# Nanobody mutations at the interface with a tail assembly chaperone

Target, tail assembly chaperone: MSFKVTLSERLPDFQLPVKFVLPNGVEATFAFTVKALTSSELNATLKNAEKQTGAQFVKSLASGWELEDEFNDENINKLVDSYPAVVGGLISTYTQALAGYRVKN

Starting nanobody, numbered sequentially along the chain: EVQLVESGGGLVQPGGSLRLSCAASGYTFGIFLMGWYRQAPGKGREFVAAITREGATIYADSVKGRFTISRDNSKNTVYLQMNSLRAEDTAVYYCAAFFFSGEIRTYWGQGTQVTVSS

Co-folded model of the target and the binder:
Amino acid sequence: MSFKVTLSERLPDFQLPVKFVLPNGVEATFAFTVKALTSSELNATLKNAEKQTGAQFVKSLASGWELEDEFNDENINKLVDSYPAVVGGLISTYTQALAGYRVKN
Amino acid sequence: EVQLVESGGGLVQPGGSLRLSCAASGYTFGIFLMGWYRQAPGKGREFVAAITREGATIYADSVKGRFTISRDNSKNTVYLQMNSLRAEDTAVYYCAAFFFSGEIRTYWGQGTQVTVSS
């Protein structure tokens, strides 16, 4: 896919593998489909995050996931209630991907 | 509950530097993000910088290249190194901790004054 950035178009959503640690210490990974927010949109998301539910916060960054379950408020809340570390893992991985903080060999 | 204590504010000349600290105590296991906001007189509180538990950093455009946020994971303490300070950086700087338990909650420090004046 050849991609050109224009001022009037949002970059395509992309797959973001997110790692997090389960309560038993085991590391888990699964992918979200995330929005390519601009810097101003990301800053606004963080400014407005207070009092958001887990589902509201996740949907502010993501539009889907690789799970077979439907991507909706009920299932997102079940995920983050079971694995609260997903919230921190998502924002951390997202920030690195969007800002270009990729580890180089 | 989470308590946040800021320190390091003061008066500084334009072009100068300050280093702010914020230590979190209490029940800190749910904190996934810590950072700094600031509020100038007569204005709303604005985002400055944040850092995740893993060390990923987020900056407001107005401070990129001048401010550096860092974290000491062993102490639940974050630092804001502020360089090349300008008059427009004058504000009360508030430490914030983002906590998740069913919903996102934000804990705030009492604030520390930073004044940039010749």

However plausible, all structures and binding effects described here were predicted, not measured.

## CDR1, CDR3 and the nonpolar target surface

Together, F32L, F98K and E103R seemed to diminish predicted affinity relative to the starting nanobody, which served as the reference. Binder Phe32 in CDR1 had rested on target Val87, Gly88 and Ile91. In CDR3, Phe98 had met target Ala49, while Glu103 only grazed the target loop around Gln52 and Thr53. The variant could not be placed reliably, so its contacts were unknown. Losing aromatic packing may have been responsible, and the mutations were dropped.

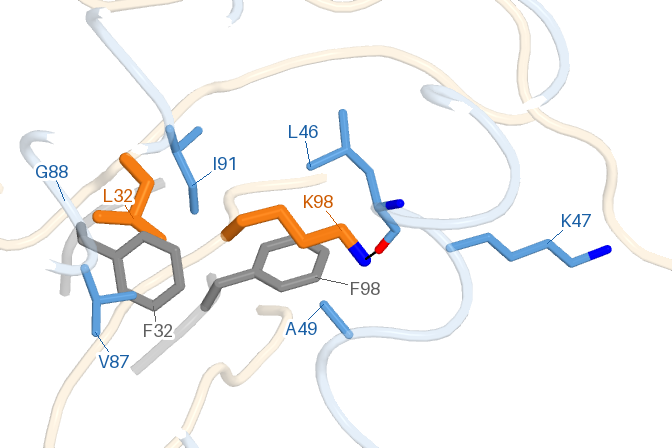
F32L and F98K near target Leu46, Ala49, Val87 and Ile91, with old side chains in gray, new ones in orange and target residues in blue. In every panel, a dashed line is a polar contact in that particular model; the text follows the consensus of the predictions, so the two can differ.

With L33I, G102Y and I104L, modelled engagement with the target likely faded. In the reference, binder Leu33 lightly touched target Leu46, and binder Gly102 lay beside target Thr53 and Gly54. Binder Ile104 fitted against target Ala49 and Phe57 and hydrogen bonded, backbone to backbone, with target Gln52. No dependable pose emerged for the variant. Added bulk at 102 or altered branching at 104 could have disturbed CDR3, and the reference was retained.

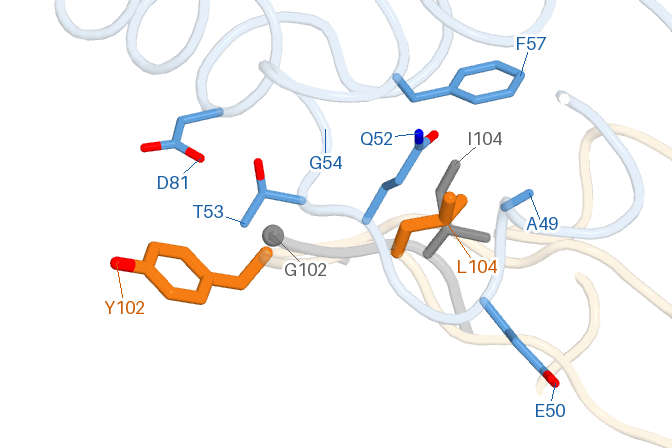
I104L and G102Y beside target Ala49, Gln52, Thr53, Gly54 and Phe57.

T57E, F100G and I104K yielded a binder predicted to grip the target less firmly than the reference. Binder Thr57 in CDR2 had been peripheral, but Phe100 in CDR3 had spanned target Gly54, Val80, Pro84 and Val87. Glycine removed that ring, and lysine placed a charge where binder Ile104 had met nonpolar side chains. Either could explain the loss, although the variant's binding mode was unresolved. None of the mutations was kept.

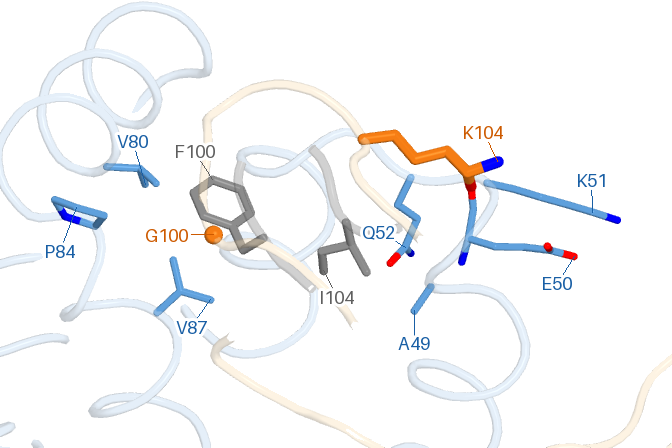
I104K and F100G with target Ala49, Gln52, Val80, Pro84 and Val87.

## CDR1 and CDR2 along the target helices

The T57N variant appeared in the model to bind about as strongly as the reference. Binder Thr57 had brushed target Thr95 and Tyr101, and asparagine retained only the slight contact with Thr95. Exchanging small polar residues at the rim evidently mattered little, and threonine stayed.

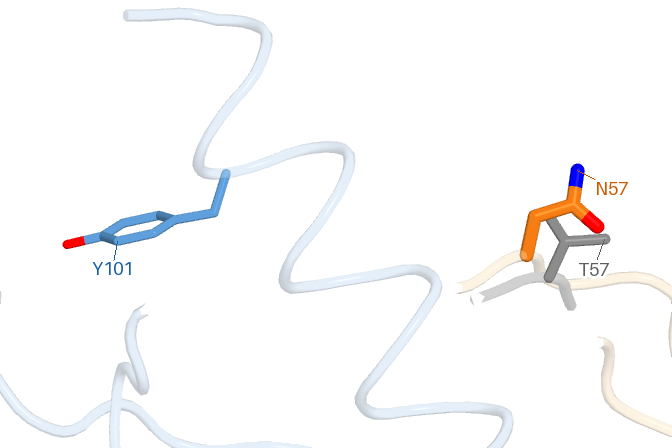
T57N near target Tyr101.

Carrying F32N, the nanobody was probably a weaker binder than the reference, according to the prediction. The ring that had covered target Val87, Gly88 and Ile91 gave way to a short polar amide, and the complex could no longer be modelled with confidence. A helical glycine leaves a shallow surface that a flat ring can cover, which may explain the preference. This design isolated the value of binder Phe32, which was retained.

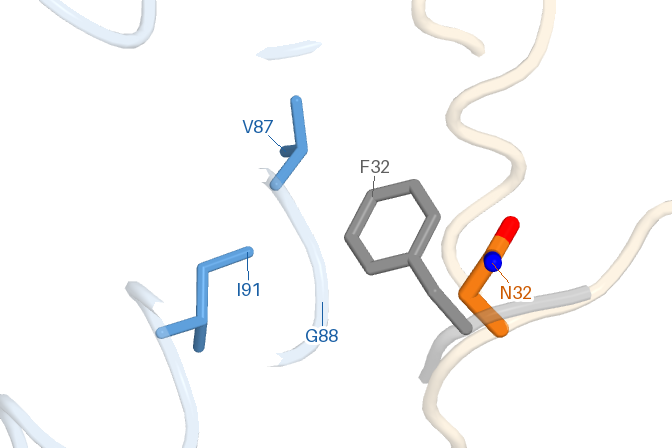
F32N against target Val87, Gly88 and Ile91.

The combination of F32K, T52I and I58L seemed to lower computed affinity. Besides removing the Phe32 ring again, it eliminated the hydroxyl of binder Thr52, a residue that had hydrogen bonded to target Ser92. It also reshaped binder Ile58, which had lain against target Leu46 and Thr95. No trustworthy pose was obtained, and the design was set aside. Given the F32N result, the change at 32 might have been enough to cause the decline.

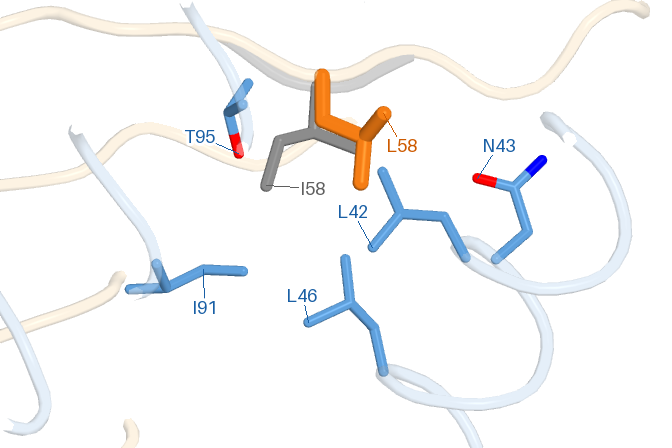
I58L, with the variant laid onto the earlier design's pose, near target Leu42, Leu46 and Thr95.

## CDR3 and the target loop from Glu50 to Thr53

The E103I variant's predicted engagement with the target likely intensified. Where binder Glu103 had only skimmed target Gln52, Thr53 and Gly54, isoleucine settled against target Lys51, Gln52 and Thr53. An uncharged, branched side chain may lie along this loop more readily than a carboxylate, which is costly to withdraw from water. This design became the reference.

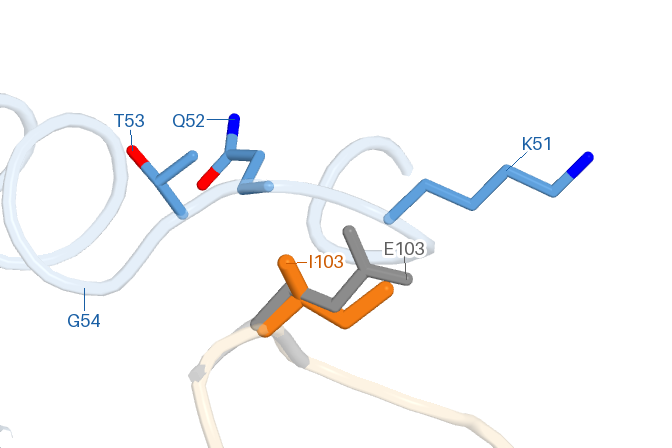
E103I alongside target Lys51, Gln52, Thr53 and Gly54.

Y59F, G102L and R105L produced a binder expected to hold the target far less firmly than the new reference. Binder Tyr59 had hydrogen bonded to target Asn43 through its backbone, which phenylalanine could in principle also do. Binder Gly102 had been close to target Thr53, Gly54 and Asp81, and binder Arg105 had scarcely reached target Glu50. These contacts did not account for so large a loss, and the variant had no reliable pose. Crowding or backbone strain at 102 was one possibility. The mutations were discarded.

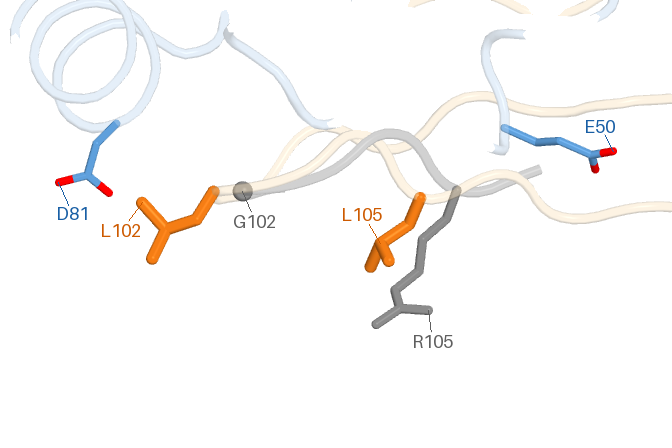
G102L and R105L near target Glu50 and Asp81.

The variant with G55H, G102L and I104G appeared in the prediction to bind far less strongly than the reference. Binder Gly55 had made no persistent contact, whereas binder Ile104 had joined packing at target Ala49 and Phe57 with backbone hydrogen bonds to target Lys51 and Gln52. Glycine at 104 removed the side chain and may have loosened that pairing. G102L had now featured in both large losses, though never alone. The new contacts could not be determined, and the reference stood.

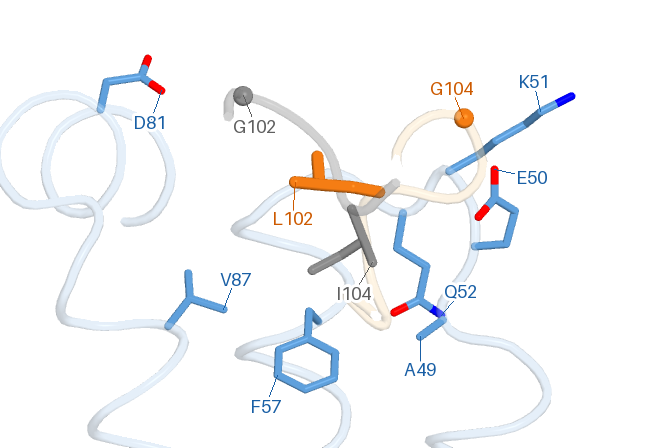
I104G and G102L, with the variant laid onto the earlier design's pose, near target Ala49, Gln52, Phe57 and Asp81.

With T106I, the modelled nanobody was probably a stronger binder than the reference. Binder Thr106 had formed a backbone hydrogen bond to target Glu50. Isoleucine preserved that bond and added packing against the same residue, perhaps because its larger nonpolar surface suited the aliphatic part of the glutamate. T106I joined E103I in the reference.

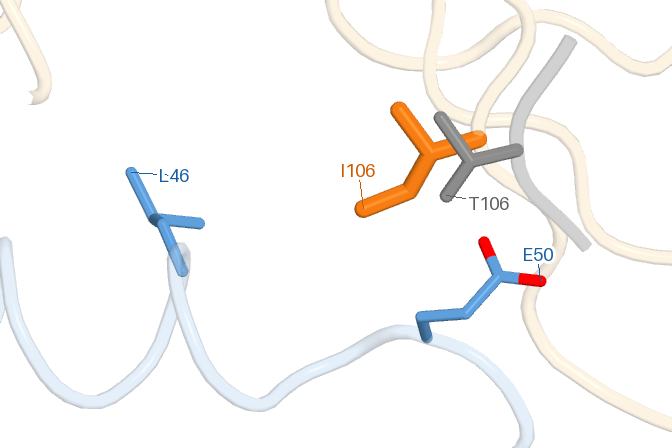
T106I beside target Leu46 and Glu50.

I103T seemed to leave predicted affinity intact. In this reference, binder Ile103 leaned on target Lys51 and Gln52, while threonine lay against target Gln52 and Thr53. The earlier gain at 103 therefore probably reflected loss of the glutamate or the beta-branched shape shared by both replacements, more than hydrophobicity itself. Isoleucine was kept.

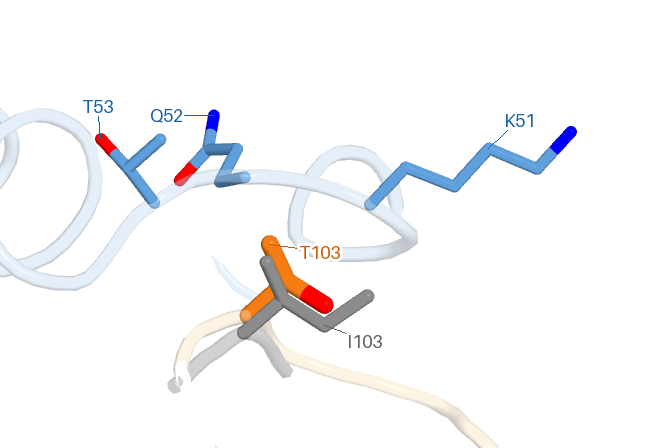
I103T with target Lys51, Gln52 and Thr53.

## CDR2 between target Asn43 and Ser92

With E54N, I58T and R105N, computed engagement likely grew stronger. Binder Glu54 had only a marginal contact with target Ser92 in the reference, whereas asparagine packed there and hydrogen bonded to its backbone. Binder Thr58 kept the isoleucine's contact with target Leu42, gave up target Thr95 and gained a hydrogen bond to target Asn43. Binder Asn105 lost the arginine's faint contact with target Glu50.

Elsewhere, binder Thr52 gained packing with target Thr95, and the backbone of binder Tyr59 bonded to target Asn43. Target Glu50 picked up contact with binder Ile104 but lost its hydrogen bond to the backbone of binder Ile106. Better polar pairing along CDR2 was a plausible cause of the gain, although no single mutation could be credited. All three entered the reference.

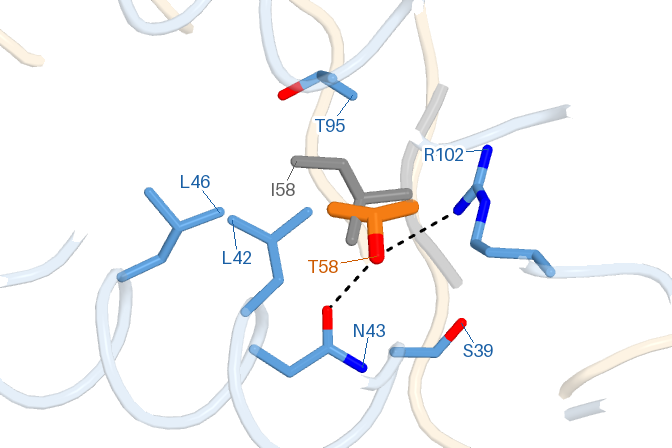
I58T among target Leu42, Asn43, Leu46 and Thr95.

T57A, T58I and I106T gave a binder predicted to grip less firmly than the reference. Binder Ala57 remained at the fringe of target Thr95, and binder Thr106 still lay against target Glu50. Binder Ile58 contacted target Leu42, Leu46 and Thr95 but forfeited the hydrogen bond to target Asn43. Packing also disappeared between binder Leu33 and target Leu46, and between binder Thr52 and target Thr95. The decline was consistent with a useful polar contact at 58, but the design also reversed the favorable T106I mutation. It was not adopted.

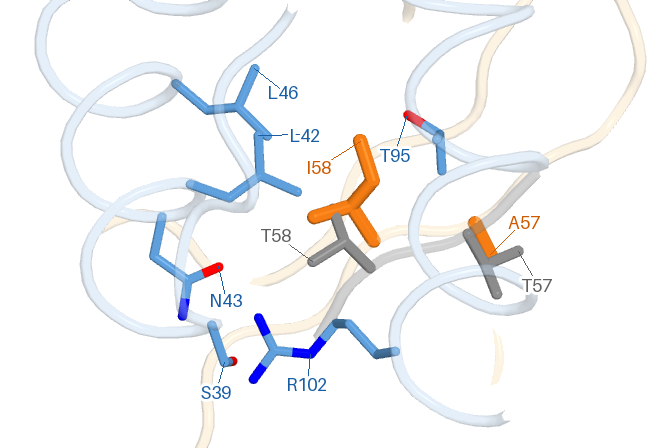
T58I and T57A near target Leu42, Asn43, Leu46 and Thr95.

The N54Y, T58N and G102R variant seemed, as modelled, to bind far less strongly than the reference. Binder Tyr54 lay on target Gly89 and Ser92 without the asparagine's hydrogen bond. Binder Asn58 still bonded to target Asn43, and binder Arg102 merely grazed target Gln52, Thr53 and Gly54. Binder Thr52 traded packing at target Thr95 for a hydrogen bond to target Ser92, while binder Tyr59 lost its bond to target Asn43 and binder Phe100 lost contact with target Pro84. Bulkier residues may thus have shifted both loops, and the reference was unchanged.

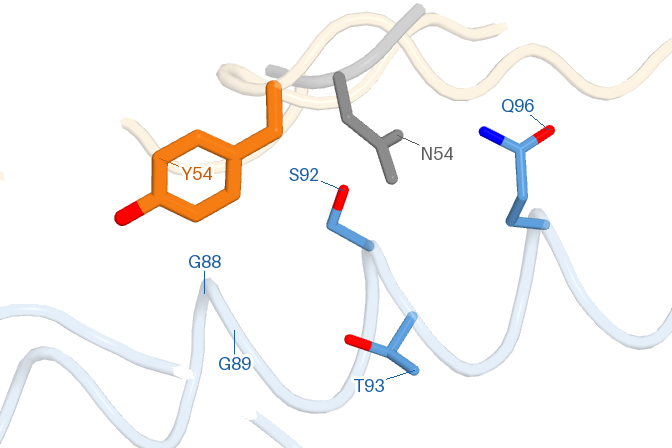
N54Y against target Gly88, Gly89, Ser92 and Thr93.

## The target surface from Val80 to Ser92

Carrying F100Y, the nanobody was probably no different from the reference in predicted binding. Tyrosine preserved the ring's contacts with target Gly54, Val80, Pro84 and Val87 and added a hydrogen bond to target Asp81. That bond may only have repaid the cost of removing water from the polar groups. Binder Phe100 was retained.

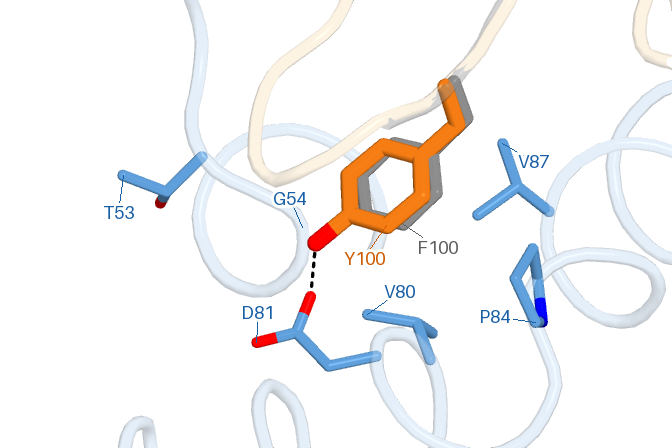
F100Y with target Gly54, Val80, Asp81, Pro84 and Val87.

R53T appeared to leave computed affinity about the same. Binder Arg53 had loosely bordered target Ala85, Gly88, Gly89 and Ser92, whereas threonine hydrogen bonded to Ser92. The new bond may have merely offset the loss of those light contacts, and the mutation was not carried forward.

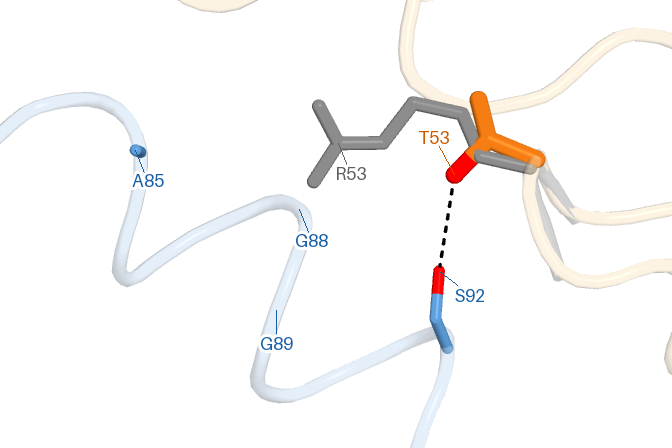
R53T near target Ala85, Gly88, Gly89 and Ser92.

## The interface as a whole

The best design carried E54N, I58T, E103I, R105N and T106I. It was predicted to bind far better than the starting nanobody, with moderate confidence in the modelled interface.

Its sequence: EVQLVESGGGLVQPGGSLRLSCAASGYTFGIFLMGWYRQAPGKGREFVAAITRNGATTYADSVKGRFTISRDNSKNTVYLQMNSLRAEDTAVYYCAAFFFSGIINIYWGQGTQVTVSS

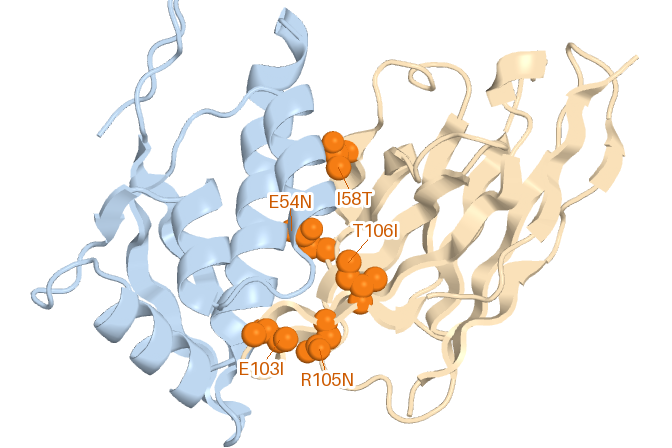
The whole final complex, with the target in pale blue, the binder in pale orange and side chains that differ from the start as orange spheres.

The predictions favored a nonpolar core, with binder Phe32 over target Val87, Gly88 and Ile91, phenylalanine or tyrosine at binder position 100, and binder Ile104 against target Ala49 and Phe57. Binder Leu33, Tyr37, Phe47 and Phe98 gathered around target Leu46, although none was tested alone. Along the target loop, the preferred binder residues were isoleucine or threonine at 103 and isoleucine at 106. In CDR2, the small, neutral hydrogen-bonding residues Asn54 and Thr58, introduced together with Asn105, appeared to suit target Ser92 and Asn43.

The predictions argued against replacing the ring at binder position 32. Designs that removed the ring at 98 or 100, replaced Ile104 or put a large side chain in place of Gly102 also fared worse, although that evidence came only from combined mutations. Extra hydrogen bonds from binder positions 53 and 100 brought no clear predicted benefit.